Client: My target is a DUF465 domain-containing protein from Rhodobacterales: MWRTLPMAEMMHEIADDFPEFADKLTTMREADTGFAEKLAEYDLLNKKVIEAETREKPTHHFREEALKKKRALLKDEIYTVLSA

The starting design is a 94-residue minibinder: SRRVRFELTEEDRRIVLRLARRYFEREGPRAPAANRRLVARLERSPDRGIEADQTILFAFVDIIADGYEELPEEDADRFAEKINAFYAALRASR

The predicted pose of the binder on its target:
Amino acid sequence: MWRTLPMAEMMHEIADDFPEFADKLTTMREADTGFAEKLAEYDLLNKKVIEAETREKPTHHFREEALKKKRALLKDEIYTVLSA
Amino acid sequence: SRRVRFELTEEDRRIVLRLARRYFEREGPRAPAANRRLVARLERSPDRGIEADQTILFAFVDIIADGYEELPEEDADRFAEKINAFYAALRASR
């Protein structure tokens, strides 16, 4: 019984995507409600991407591809805030 | 920031509005306010294309990805091409 994707979900924690900002992520999540909401939006989007990746539909990957593009843009927004 | 235009035929506009009705039925208050603003623009604005930013792309992704399985393959492919072109243009403007 290999997995129902707990490993993929665990491997996609937000801190893993911003390794040099782990402390700042924690601090800003607690201090800035707007940023915390953006991080929550990013976490939800990761779950939707994992769901799309695990769907067994054989032919059309529109949802997976579109959600990944949204994730890339949202990741860039978060990076910009962390790098400021 | 650079403004990118997203062109919709009248047929594509009607498809998006149909998908949006179902999207809002499922999402209710959880839907981002920007998604309702896009739909309001499509309902009022005939057609000079939509001046686009990342918020508009996110709204199209949310609405179309929610209902894409109901689309004929050629319609889904056409929307995928539009989203890909839109994304590429936004990335190039950085």
């Amino acid at each position: 019984m290999w997995r129902t994707l707990p490993m993929a979900e665990m491997m996609h924690e937000i801190a893993d995507d911003f390794p040099e900002f782990a402390d700042k992520l924690t601090t800003m999540r607690e201090a800035d409600t707007g940023f915390a909401e953006k991080l929550a939006e990013y976490d939800l989007l990761n779950k939707k991407v994992i769901e799309a990746e695990t769907r067994e539909k054989p032919t059309h990957h529109f949802r997976e591809e579109a959600l990944k593009k949204k994730r890339a843009l949202l990741k860039d927004e978060i990076y910009t805030v962390l790098s400021a | 920031s650079r403004r990118v235009r997203f062109e919709l035929t009248e047929e594509d506009r009607r498809i998006v509005l149909r998908l949006a009705r179902r999207y809002f039925e499922r999402e209710g208050p959880r839907a981002p306010a920007a998604n309702r603003r896009l739909v309001a623009r499509l309902e009022r604005s005939p057609d000079r294309g939509i001046e686009a930013d990342q918020t508009i792309l996110f709204a199209f992704v949310d609405i179309i990805a929610d209902g894409y399985e109901e689309l004929p393959e050629e319609d889904a492919d056409r929307f995928a091409e539009k989203i890909n072109a839109f994304y590429a243009a936004l990335r190039a403007s950085r």

How does it sit?

Consultant: All structures and binding effects here are computed predictions, not measurements. The binder uses helices 3 and 4. Its I64, Y68, A80 and I83 gather around the target's F62, while its F58, V61 and Y87 cover a helical stretch of the target from A66 to L74. Salt bridges join binder D62 to target K70, binder E69 to target R55, and binder R91 and R94 to target D76.

Client: What about Y68L+R94Q? Y68, on helix 3, touches the target's H60, F62 and R63, and the terminal R94 pairs with its D76.

Consultant: Predicted binding is about the same, so the start remains the working design. Leucine keeps those contacts, while glutamine only grazes target L73. This suggests that neither the ring nor that salt bridge is essential.

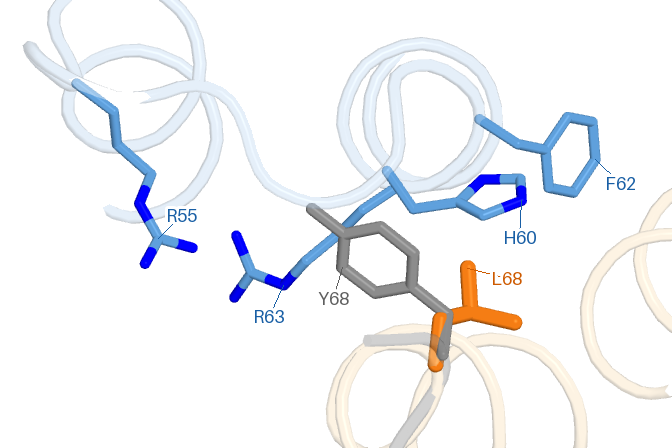
Y68L near target R55, H60, F62 and R63, with the old side chain gray, the new one orange and target residues blue. In every panel, a dashed line is a polar contact in that particular model; a bond that most other predictions lack is treated as absent in the text.

Client: And Q54Y+Y68M? Q54, also on helix 3, touches target L73 and hydrogen-bonds to target E77.

Consultant: This candidate is a poorer predicted binder, with no reliable placement on the target. Losing glutamine's hydrogen bond may matter, but either edit could be responsible.

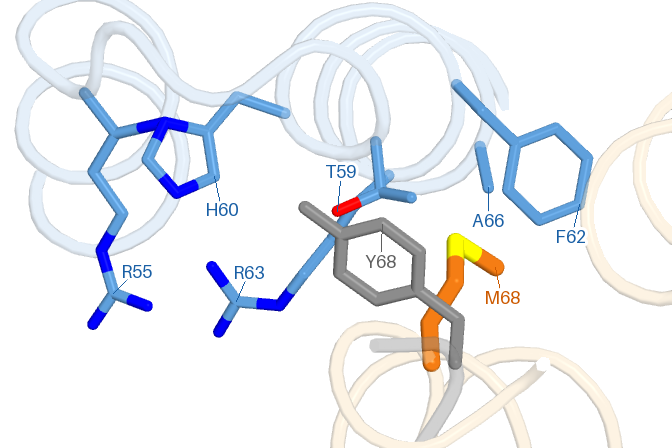
Y68M beside target H60, F62 and R63.

Client: E69W+Y87D replaces the helix 3 partner of target R55, and a helix 4 ring lying against target K69 and L73. What happens?

Consultant: Predicted binding is far weaker, and no dependable pose emerges. Giving up a salt bridge and putting a charge beside a leucine are both plausible costs.

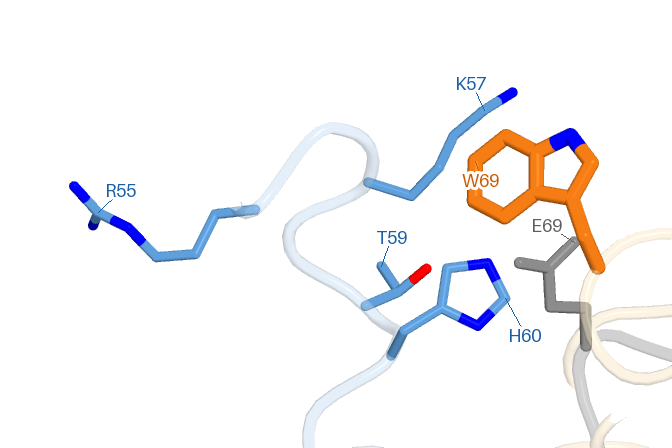
E69W near target R55, K57, T59 and H60.

Client: What of D77T? The binder's D77 is on helix 4 and has no consistent contact with the target.

Consultant: It is a better predicted binder and becomes the working design. Threonine makes no lasting contact either, but binder Y87 gains hydrogen bonds to the backbone of target A66 and K70, while binder Q54, F58 and V61 lose some packing. The effect seems indirect, and its cause is unclear.

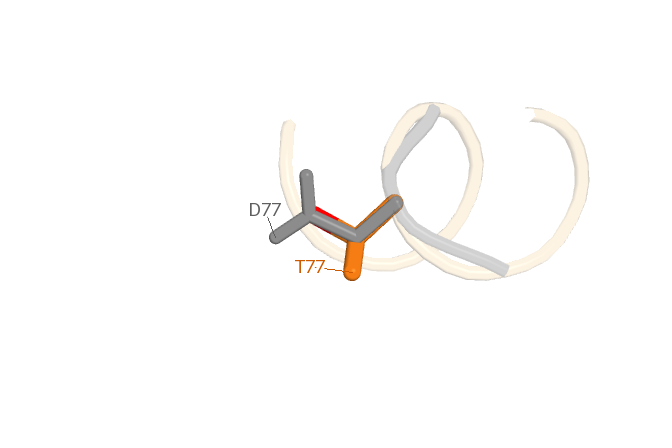
D77T, with the old binder laid onto the new pose and no target residue close enough to draw.

Client: How about E69R+Y87H? E69 still pairs with target R55, and Y87 now lies against target A66, K69, K70 and L73.

Consultant: The candidate is a much poorer predicted binder, and its position is uncertain. Arginine could repel the target's R55, and histidine offers less nonpolar surface, though their effects cannot be separated.

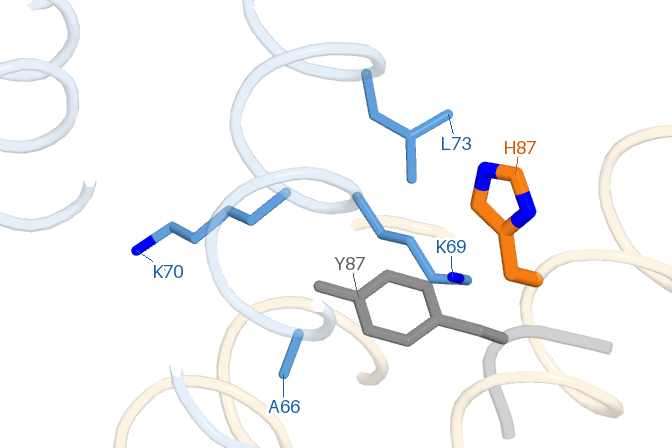
Y87H beside target A66, K69, K70 and L73.

Client: And V16L+Y87F? V16, on helix 1, has no regular target contact, while Y87 has that packing and its backbone hydrogen bonds.

Consultant: Predicted binding is stronger, and both edits join the working design. Phenylalanine touches the same target residues without the hydrogen bonds, so the ring appears to matter more than the hydroxyl. L16 stays off the interface but may share the credit.

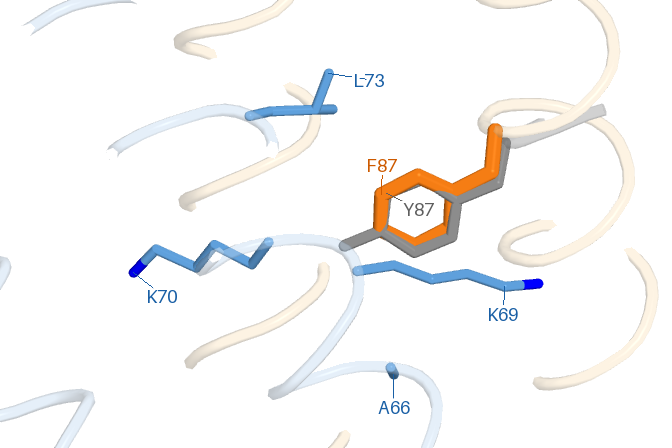
Y87F with target A66, K69, K70 and L73.

Client: I15V+F87L changes that same ring, plus a helix 1 residue outside the interface. How does it fare?

Consultant: It is a far poorer predicted binder. L87 keeps target A66 and K69 but loses K70 and L73, and V15 makes no steady contact. Leucine probably cannot span this patch as a ring does, although I15V might also disturb the fold.

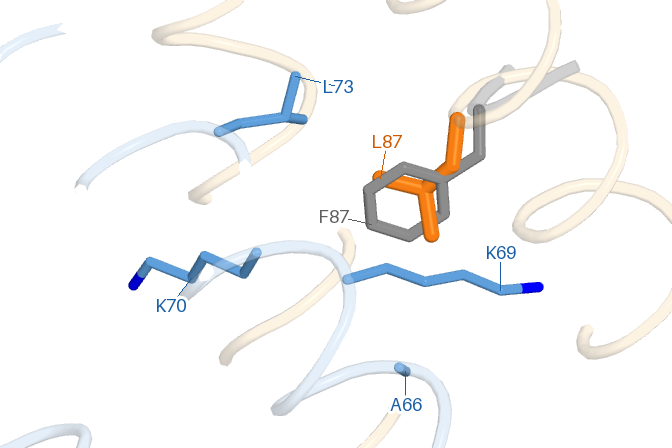
F87L near target A66, K69, K70 and L73.

Client: What does F58L+D62A do on helix 3? F58 rests on target K70, L73 and L74, and D62 pairs with that K70 while sitting near the target's negatively charged E41.

Consultant: Predicted binding is much weaker, with no trustworthy pose. Any relief of repulsion is presumably outweighed by losing the salt bridge, the aromatic surface or both.

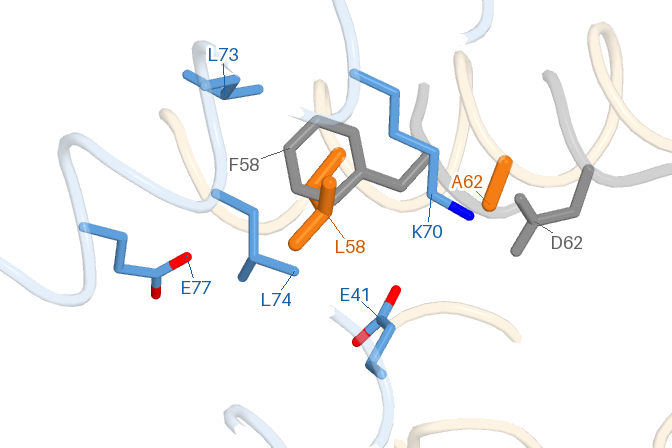
F58L+D62A with target E41, K70, L73, L74 and E77.

Client: And I83A alone? I83, on helix 4, touches target F62.

Consultant: That gives a far poorer predicted binder. Alanine still touches F62, but the binder shifts, and its E27, R30 and P32 lose the contacts they have in the working design with target K48, L44 and E41. Isoleucine's bulk likely helps set the binder's angle.

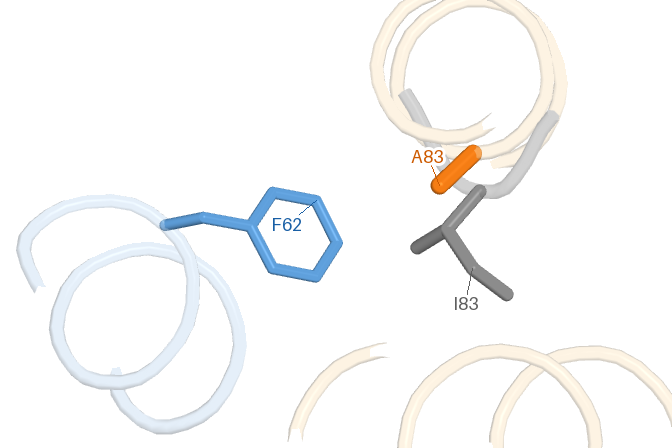
I83A beside target F62.

Client: What about I56V+L57W? Both sit on helix 3, and neither consistently touches the target.

Consultant: This candidate is a better predicted binder, so both edits carry forward. W57 lies against target K69, K70 and L73, while V56 stays out of contact. Binder F58 gains target E77, and binder F87 gives up target A66 and K70. Tryptophan's broad ring plausibly suits the leucine and the lysines' hydrocarbon stems, though the pair does not isolate it.

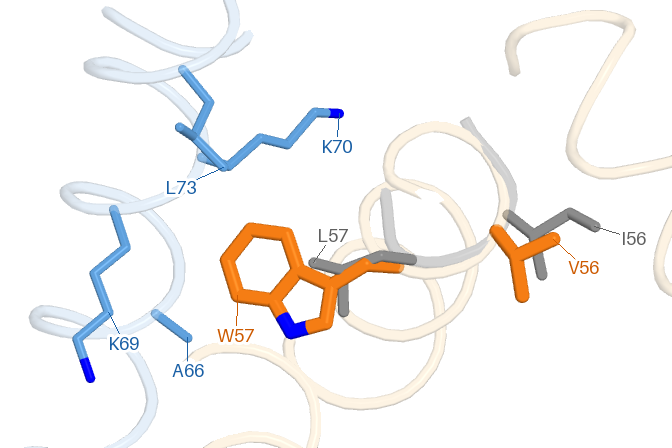
I56V+L57W with target A66, K69, K70 and L73.

Client: Then W57M, replacing the ring on that lysine and leucine patch?

Consultant: Predicted binding is far weaker. Methionine makes no stable target contact, and new contacts from binder L90 to target L73 and binder R94 to target D76 do not compensate. This single edit supports a role for tryptophan itself, probably through its size and flat shape.

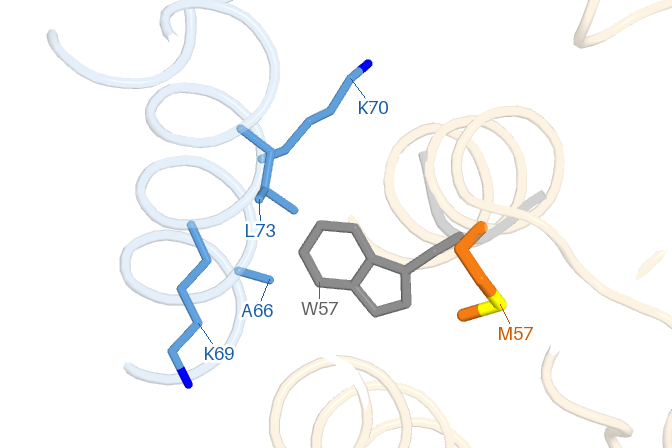
W57M near target A66, K69, K70 and L73.

Client: How does Q54Y+W57F compare? Q54 hydrogen-bonds to target E77, and W57 covers target K69, K70 and L73.

Consultant: It is a much poorer predicted binder. F57 keeps target K69 and L73 but misses K70, and Y54 touches target L73 and E77 without the hydrogen bond. Binder E27 and P32 also lose their contacts. The smaller ring, the missing bond or both may be to blame.

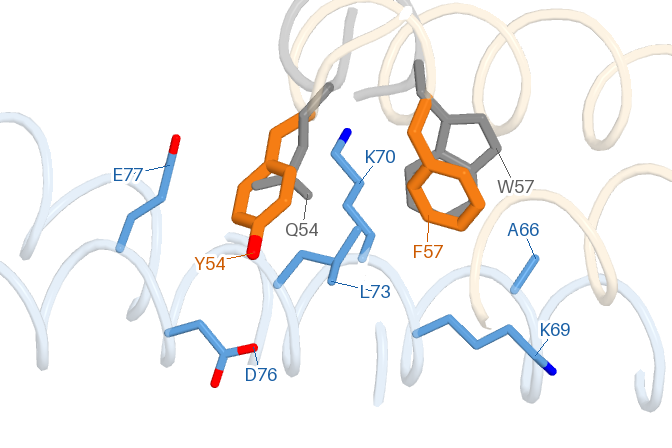
Q54Y+W57F among target K69, K70, L73 and E77.

Client: And P32V+F58Y? P32 is in a loop touching target E41, and F58 meets target K70, L73, L74 and E77.

Consultant: Predicted binding is much weaker. V32 loses the loop's contact. Y58 hydrogen-bonds to target E77 and the backbone of L74, but no longer packs against that leucine. Burying a hydroxyl may cost more than those bonds repay, or the loop may need proline's rigidity.

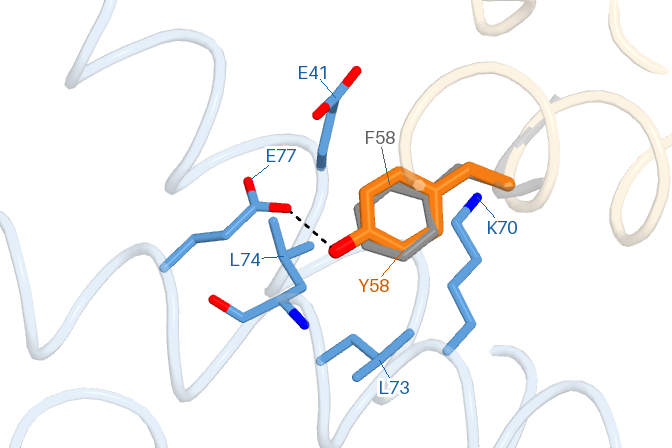
F58Y beside target E41, K70, L73, L74 and E77.

Client: What happens with Q54W+V61F? Q54 meets target L73 and E77, and V61, along the same helix, sits against target A66 and K70.

Consultant: The candidate is a far poorer predicted binder and finds no convincing pose. Phenylalanine may crowd a close approach between the helices, but tryptophan also replaces a hydrogen-bonding glutamine.

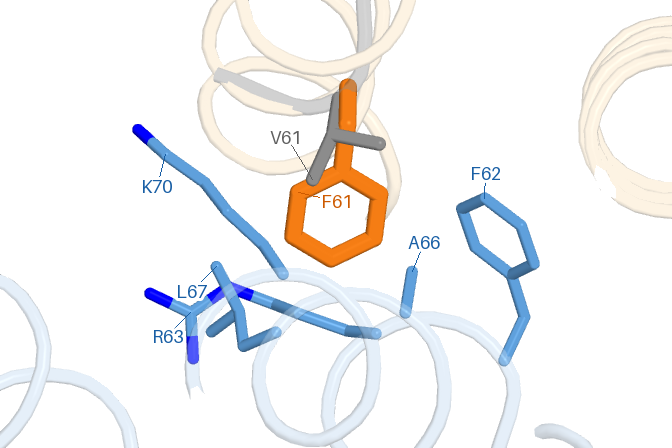
V61F laid onto the earlier design's pose, near target F62, R63, A66, L67 and K70.

Client: What of A65V+E69A on helix 3? A65 touches target L67 and makes a backbone hydrogen bond to target R63, while E69 pairs with target R55.

Consultant: Predicted binding is far weaker. V65 touches target R63 without the hydrogen bond, A69 has no lasting contact, and binder E27 and P32 lose their partners. The missing salt bridge could explain it, as could a branched side chain in a tight spot.

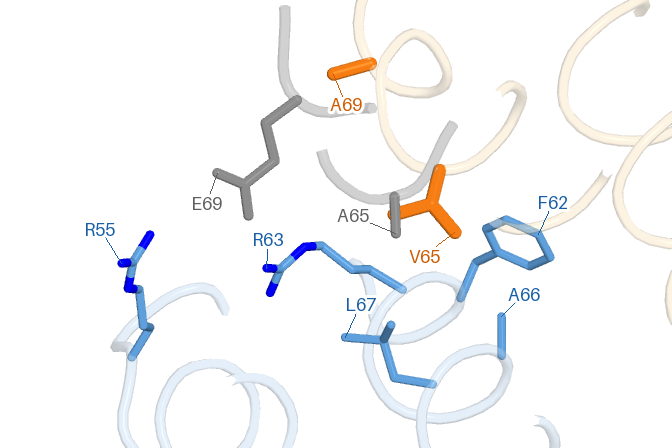
A65V+E69A with target R55, F62, R63, A66 and L67.

Client: And Y68A? In the working design, Y68 lies against target H60 and F62.

Consultant: It is a much poorer predicted binder. Alanine still touches target F62 and makes a backbone hydrogen bond to H60, but no longer packs against that histidine, and binder P32 loses target E41. Since leucine is tolerated in an earlier candidate, bulk seems to matter more here than aromaticity.

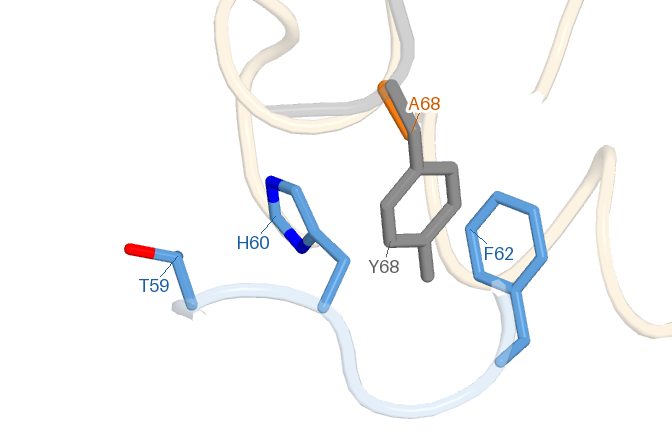
Y68A near target T59, H60 and F62.

Client: Which design comes out best overall?

Consultant: The one carrying V16L+I56V+L57W+D77T+Y87F. It is a far better predicted binder than the start, with a confidently modelled interface: SRRVRFELTEEDRRILLRLARRYFEREGPRAPAANRRLVARLERSPDRGIEADQTVWFAFVDIIADGYEELPEEDATRFAEKINAFFAALRASR

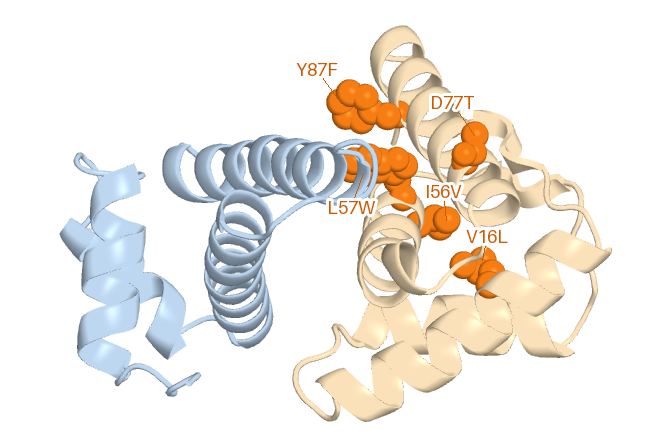
The final complex, with the target pale blue, the binder pale orange and side chains that differ from the start as orange spheres.

Client: So what does this target want from a binder?

Consultant: The predictions favor broad aromatic cover over the target's K69, K70, L73 and L74, supplied by binder W57, F58 and F87. Around the target's F62, they favor substantial hydrophobic side chains at binder positions 68 and 83, supported by I64 and A80. The evidence is clearest at 57, 68 and 83, where single edits isolate the effect.

Paired edits suggest, less firmly, keeping binder V61 and A65 small and preserving the polar links from binder Q54, D62 and E69 to target E77, K70 and R55, respectively. Positions off the interface can count too, as the binder's T77 shows. Avoid shrinking the aromatic cover or making it more polar, cutting 68 or 83 down to alanine, and assuming that an extra hydrogen bond means stronger predicted binding.